Scientist: The target is a DUF5640 domain-containing protein: MNHLTRSYKLFAVVCLSAFLFACASTPNYSEYILGQWDTEISGFPITLEYSDTEISVIGFGQSIPYVLEGNTISFEFQGMQVSTIEIVSDNEMVHTNTTTQAEQTMKRKL

The starting binder is this nanobody: QVQLVESGGGLVQAGGSLRLSCAASGSIASAFLTGWYRQAPGKQRELVAAILSNGIISYADSVKGRFTLSRDNAKNTVYLQMNSLKPEDTAVYYCNVYYNQDYWGQGTQVTVSS

The predicted pose of the binder on its target:
Amino acid sequence: MNHLTRSYKLFAVVCLSAFLFACASTPNYSEYILGQWDTEISGFPITLEYSDTEISVIGFGQSIPYVLEGNTISFEFQGMQVSTIEIVSDNEMVHTNTTTQAEQTMKRKL
Amino acid sequence: QVQLVESGGGLVQAGGSLRLSCAASGSIASAFLTGWYRQAPGKQRELVAAILSNGIISYADSVKGRFTLSRDNAKNTVYLQMNSLKPEDTAVYYCNVYYNQDYWGQGTQVTVSS
């Protein structure tokens, strides 16, 4: 009884500790993406700006609302666009379009 | 899907001129980006000239002052006027249109002899 109870308590502590580390390391994508990011469209350099609700291209004067759920961002731009976000570093992310699998590297404009 | 058909390539002597045309099946006026790219043997495809929907145009440094990008929205056609051609301009030239993804033509060969 005590050996089985100790094994359960140890297993529960290990699982809880792993869960806490996973939660502590889980990115806040909505905070991470805020601000200006340098990228390219087909080799043409552009700068994107993410507010808490909208995306804009610097120089265009218009913005588009987006939805962010976990690491998935979606917005209407010539049809529904859906991408997954990979955080490479504090200042670099990659968006992968779920339909085309095209990757777009973005570097934070500091 | 958008289809792009390039024409106007060929063999030309250095210092000569060519005009490339690209006819699109979709509206080029609604494209976010429209332009021309080129790829020489053993090299990566590179931007030659492109225009954004807000009218900003970019040229590669190597072609600036010699090449002119233009559009005819009524004909759904984009042009590349290439003047003062050099042997270094020898490549396959591709038309590109970006709405929410890239669409490429089949390419047209430009060969500039010395």

Colleague: Every structure and binding effect we discuss is a computed prediction, not a laboratory measurement.

Scientist: Numbering sequentially along each chain, does Ile56→Arg in the binder's CDR2 loop loosen its hold?

Colleague: No, the predicted hold becomes firmer. Isoleucine only grazes target Phe44, whereas the longer arginine lies against that ring and hydrogen-bonds to the backbone of target Pro45, which plausibly explains the gain. Binder Phe32 also picks up target Val57. This variant becomes the incumbent, the design that later replacements build on.

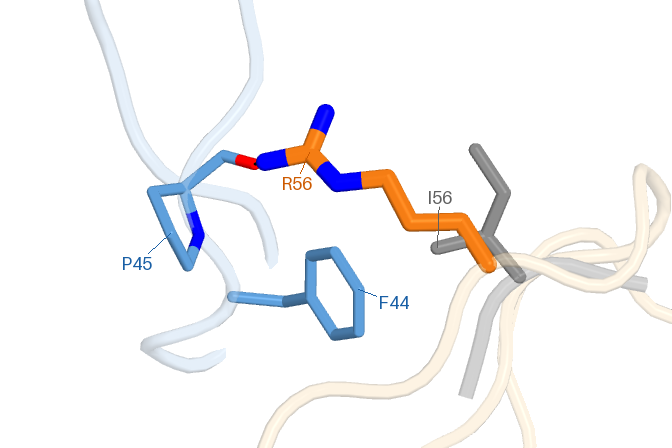
Ile56→Arg beside target Phe44 and Pro45, with the old side chain gray, the new one orange and target residues blue. Here and below, any dashes link polar atoms that lie close in one sampled model; the description keeps to bonds found in a majority of the models.

Scientist: Could Leu33→Lys in CDR1, with Tyr99→Leu in CDR3, boost binding?

Colleague: No, predicted binding falls. Lysine keeps leucine's contact with target Phe44 and adds hydrogen bonds to target Ser42, while position 99 still meets target Gln78. Despite some gains elsewhere, binder Tyr37 loses its hydrogen bond to the Ser42 backbone, and binder Phe32 loses target Val57 and Phe77. A charge may suit this oily patch poorly, but either replacement could be responsible.

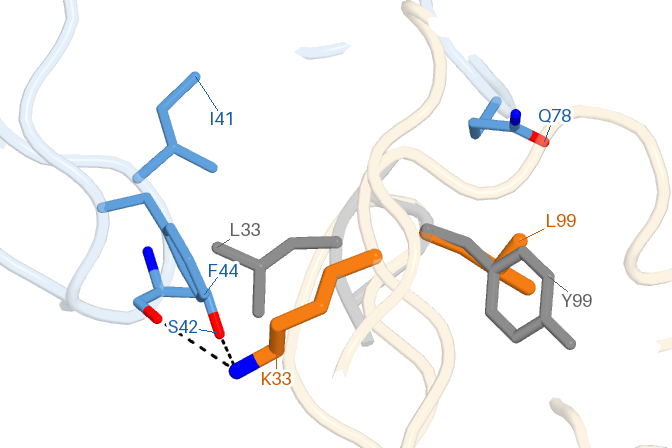
Leu33→Lys and Tyr99→Leu with target Ile41, Ser42, Phe44 and Gln78.

Scientist: What is the expected outcome of Leu52→Asp in CDR2?

Colleague: Greatly diminished binding is predicted. Both side chains touch target Phe44 and Phe60, so the likely cost is chemical: aspartate's charge is partly shielded from water by rings that offer it no good partner.

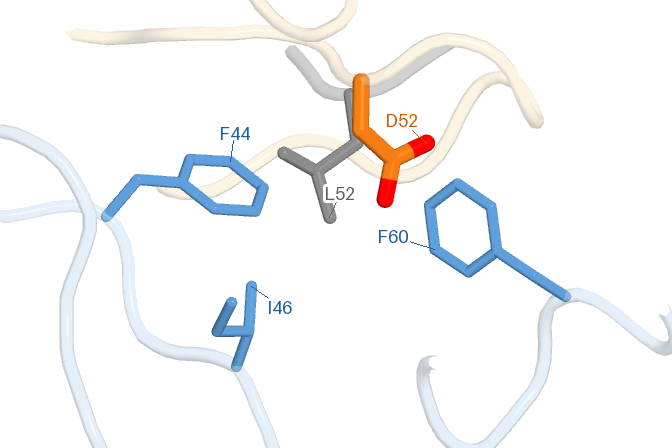
Leu52→Asp with target Phe44, Ile46 and Phe60.

Scientist: True or false: the CDR2 variant Ala50→Trp and the incumbent bind about equally.

Colleague: False; the variant is predicted to bind far worse. Alanine's methyl group rests against target Phe44, and with tryptophan the binder cannot be placed reliably. There is probably no room for so large a ring.

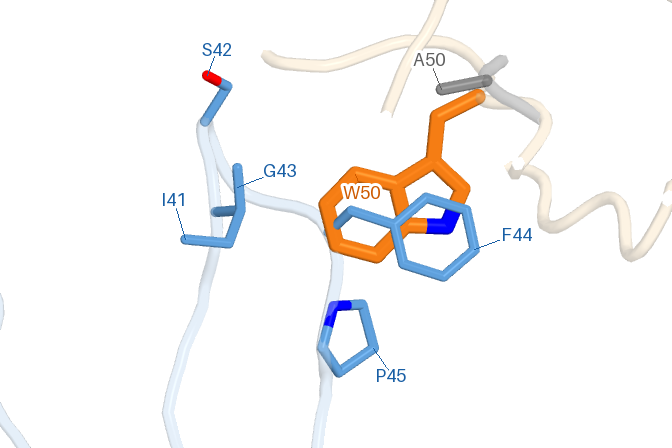
Ala50→Trp laid onto the incumbent's pose, with target Ile41, Ser42, Gly43, Phe44 and Pro45.

Scientist: Does Leu33→Ile weaken the hold?

Colleague: Yes, the predicted hold is much weaker. The side chain trades target Phe44 for Ile41, while binder Phe32 and Leu52 gain target Ile46. Isoleucine matches leucine in size and oiliness but branches nearer the backbone, so shape appears to matter here.

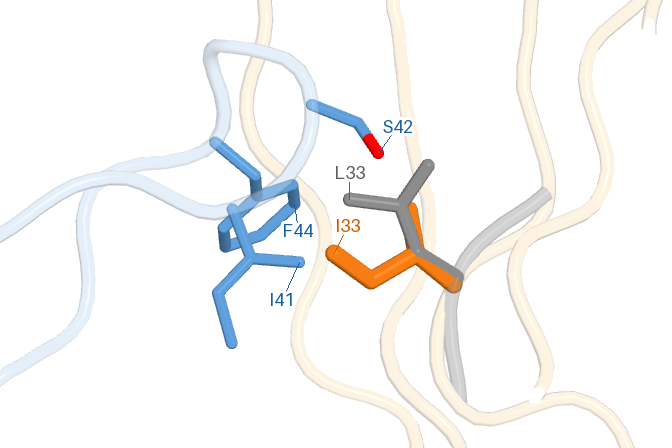
Leu33→Ile with target Ile41, Ser42 and Phe44.

Scientist: Could Tyr98→Met and Asn100→Arg, both in CDR3, strengthen binding?

Colleague: No, they are expected to reduce it. Methionine keeps target Ile41 and adds Gln78. However, asparagine touches target Gln78 and Gln81 and hydrogen-bonds to the Gln78 backbone, whereas arginine hardly reaches Gln78. Binder Ser30 and Tyr99 lose their links to that residue, and binder Asp102 loses its hydrogen bond to target Ser42. That thinner polar network may explain the decline, though neither replacement is isolated.

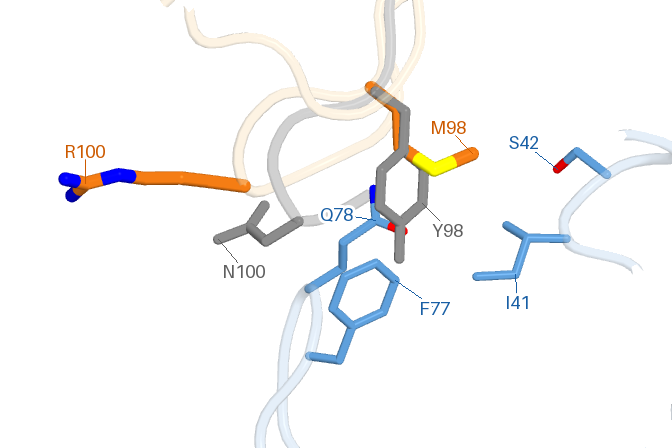
Tyr98→Met and Asn100→Arg, with the old binder laid onto the new pose beside target Ile41, Ser42, Phe77 and Gln78.

Scientist: What should we expect from Leu52→Val?

Colleague: Diminished binding, according to the prediction. Valine still meets target Phe44 and Phe60, but binder Phe32 loses target Val57. The penalty is milder than with aspartate, suggesting that this site favors both a nonpolar side chain and leucine's reach.

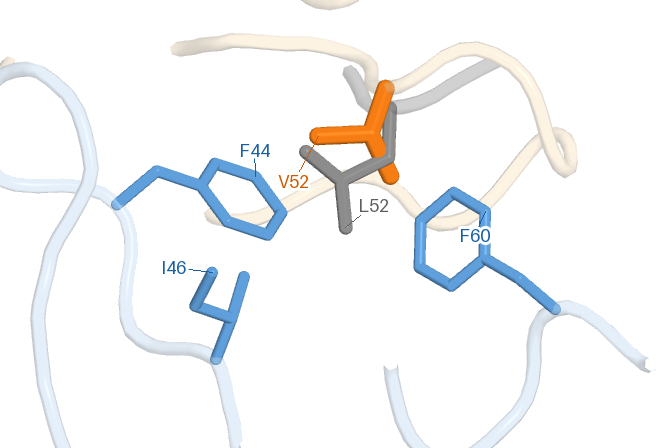
Leu52→Val with target Phe44, Ile46 and Phe60.

Scientist: Suppose I claim that Leu33→Gly binds about as well as the incumbent. True or false?

Colleague: False; its computed binding is far worse. Glycine removes the side chain that leans on target Phe44, and no dependable bound arrangement emerges. Lost packing and a more flexible backbone could both contribute.

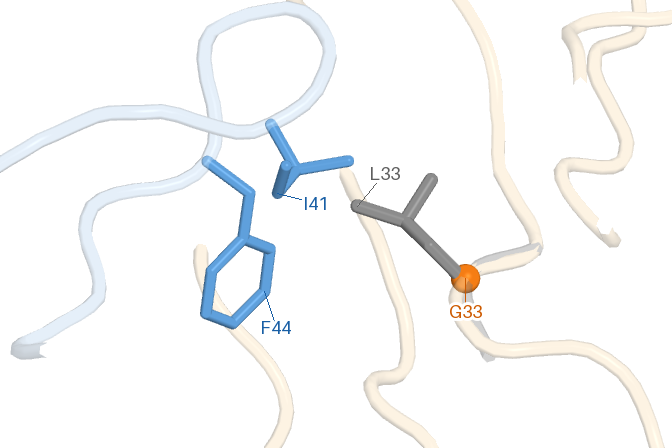
Leu33→Gly laid onto the incumbent's pose, with target Ile41 and Phe44.

Scientist: Does Ser58→Val in CDR2, together with Tyr99→Gln, reduce the hold?

Colleague: Yes, the modelled hold drops sharply. The two positions keep their respective target partners, Phe44 and Gln78. Yet binder Ala50 and Arg56 lose their packing against Phe44, and Arg56 its hydrogen bond to target Pro45, although binder Asp102 gains packing against target Ser42. Branched valine may disturb its neighbors, but its effect cannot be separated from glutamine's.

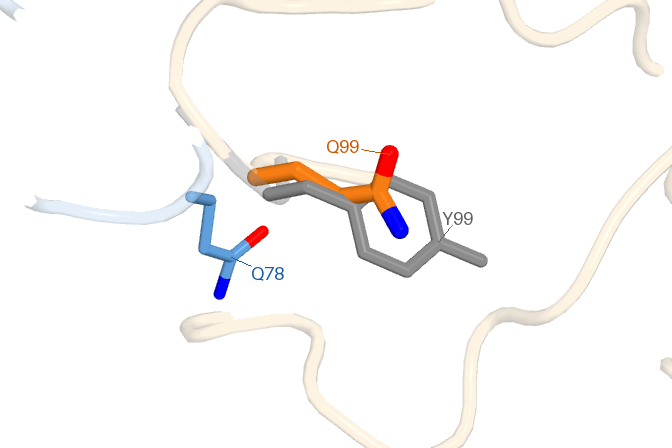
Tyr99→Gln with target Gln78.

Scientist: Could Ser58→Thr, with Gln101→Thr in CDR3, improve binding?

Colleague: No, binding is predicted to decline. Position 58 still rests on target Phe44, and position 101 only skims target Thr100 before and after. The contacts do not explain this result.

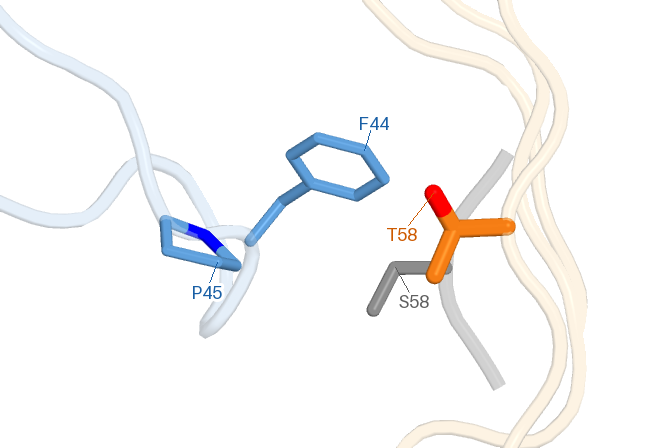
Ser58→Thr with target Phe44 and Pro45.

Scientist: What is the likely effect of Ser53→Asn in CDR2?

Colleague: Weaker predicted binding. Serine scarcely touches target Phe60, while asparagine settles against it, and binder Gln101 gains target Thr100. More contact need not help; the larger side chain may strain the loop.

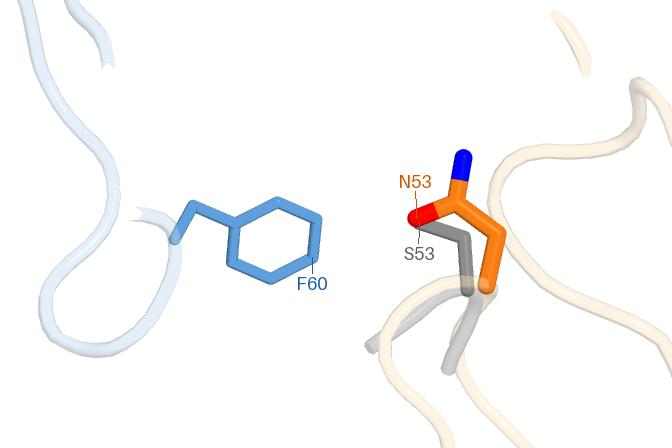
Ser53→Asn with target Phe60.

Scientist: True or false: a variant with Arg56→Ser and Tyr98→Phe roughly matches the incumbent.

Colleague: True, they are predicted to bind about equally, and the incumbent stays. Serine gives up arginine's hydrogen bond to target Pro45 and most of its contact with target Phe44. Phenylalanine, like tyrosine, lies against target Ile41. Either arginine's contacts are dispensable here, or removing tyrosine's hydroxyl offsets their loss.

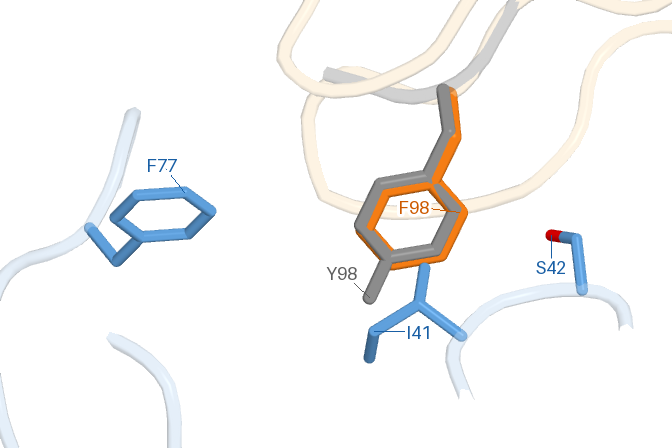
Tyr98→Phe with target Ile41, Ser42 and Phe77.

Scientist: Does Ile51→Val in CDR2 loosen the hold?

Colleague: No, the computed hold is firmer. Both side chains merely brush target Phe44, though binder Gln101 now packs against target Thr100. Any benefit is probably indirect, perhaps through how the loop sits. The new incumbent carries Val51 and Arg56.

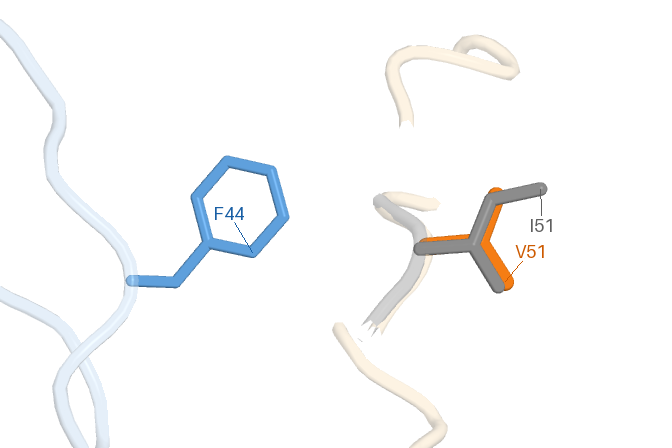
Ile51→Val with target Phe44.

Scientist: Could Ser53→Ile boost binding?

Colleague: No, it lowers predicted binding. Isoleucine presses on target Phe60, which serine only grazes, but binder Leu33, Asn100 and Gln101 lose target Ile41, Gln81 and Thr100, respectively. Since polar asparagine and oily isoleucine both do worse, bulk seems a likelier problem than polarity.

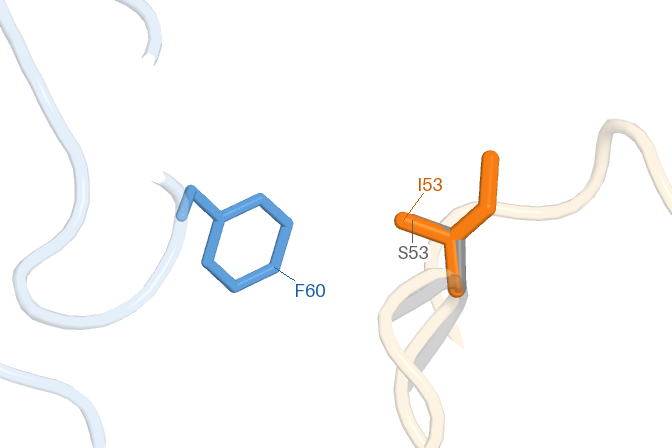
Ser53→Ile with target Phe60.

Scientist: What outcome is expected for Leu33→Phe?

Colleague: Much poorer binding is predicted. In this incumbent, leucine touches both target Ile41 and Phe44, and so does phenylalanine. Binder Ser58 gains target Pro45, but binder Arg56, Asn100 and Gln101 lose their packing with target Phe44, Gln81 and Thr100. The ring may wedge the surfaces apart, consistent with a site that closely fits leucine.

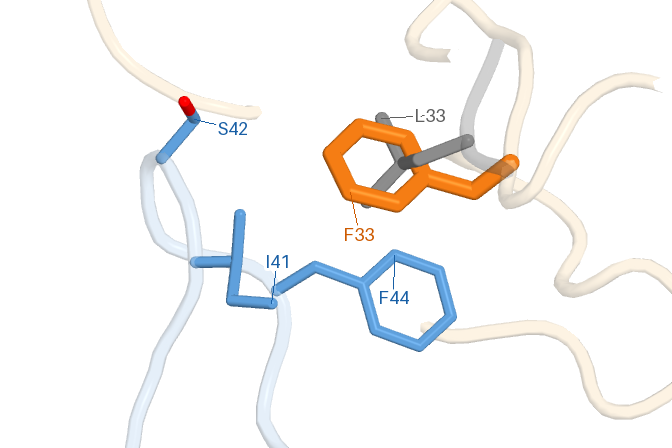
Leu33→Phe with target Ile41, Ser42 and Phe44.

Scientist: I claim that Arg56→Trp and the incumbent bind about equally. True or false?

Colleague: True, predicted binding is about level, so arginine stays. Tryptophan gives up the packing against target Phe44 and the hydrogen bond to Pro45, and rests on target Gly59 instead. One contact may compensate for the others at this fairly tolerant position.

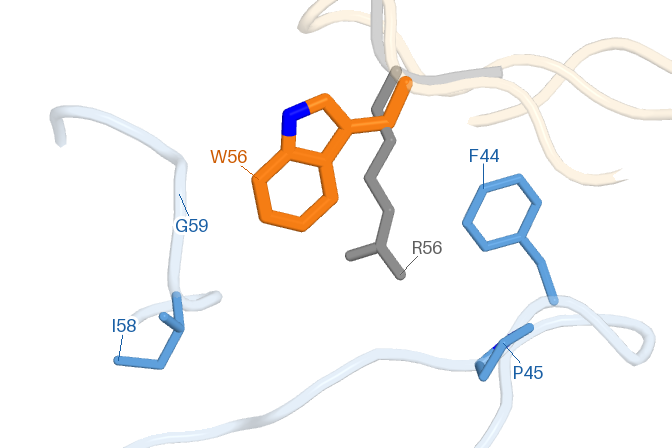
Arg56→Trp with target Phe44, Pro45, Ile58 and Gly59.

Scientist: Does Ile57→Asp in CDR2, with Tyr98→Trp, reduce the hold?

Colleague: No, the predicted hold becomes firmer, and this variant becomes the incumbent. Position 57 has only glancing contact with target Phe44 either way. Where tyrosine packs against target Ile41, the broader tryptophan spans Ile41, Phe77 and Gln78. That coverage is a plausible explanation, but aspartate may contribute too, since neither replacement appears alone.

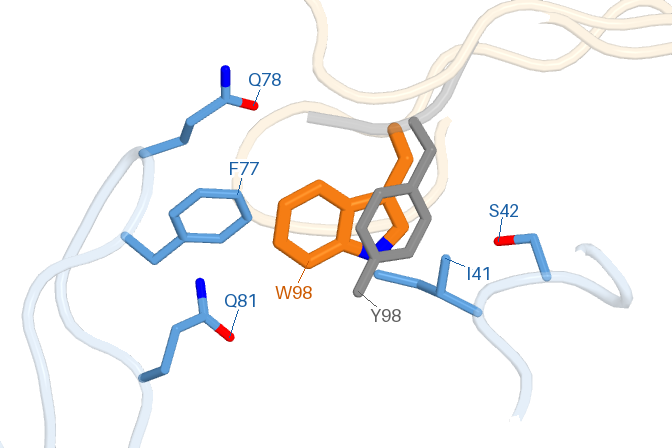
Tyr98→Trp with target Ile41, Ser42, Phe77, Gln78 and Gln81.

Scientist: Which design is best overall?

Colleague: The one combining Ile51→Val, Ile56→Arg, Ile57→Asp and Tyr98→Trp. It is predicted to bind far better than the start, with a confidently modelled interface.

Its sequence is: QVQLVESGGGLVQAGGSLRLSCAASGSIASAFLTGWYRQAPGKQRELVAAVLSNGRDSYADSVKGRFTLSRDNAKNTVYLQMNSLKPEDTAVYYCNVWYNQDYWGQGTQVTVSS

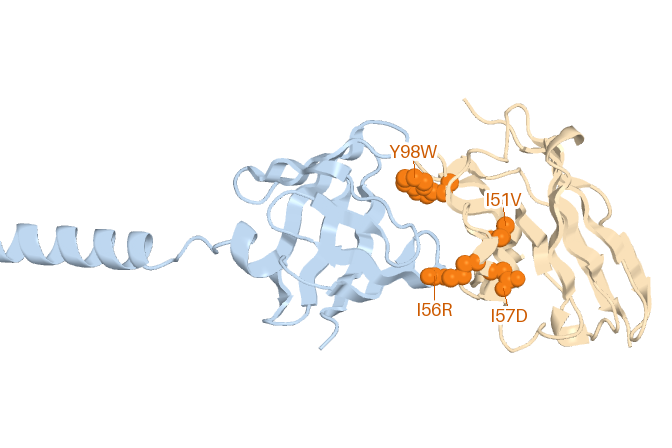
The final complex, with the target pale blue, the binder pale orange and side chains that differ from the start as orange spheres.

Scientist: What does this target want from a binder?

Colleague: The predictions favor a closely fitted nonpolar surface over target Ile41, Phe44, Phe60 and Phe77. On the binder, that means leucine at 33 and 52, a small alanine at 50, and aromatic rings at 32 and 98, with Trp98 favored in company with Asp57. Valine is preferred at 51 and small serine at 53. Serine is also the safest choice at 58, although its replacements come only in pairs. Position 56 is more forgiving, with arginine and tryptophan about equal.

Around that core, the favored design keeps hydrogen bonds from binder Tyr37 and Asp102 to target Ser42, and from binder Ser30, Asn54, Arg56 and Asn100 to target Gln78, Gly59, Pro45 and Gln81, respectively. The predictions argue against reshaping binder Leu33, shortening Leu52 or making it acidic, and adding bulk at 50 or 53. A new contact is a poor bargain when it disturbs the fit elsewhere.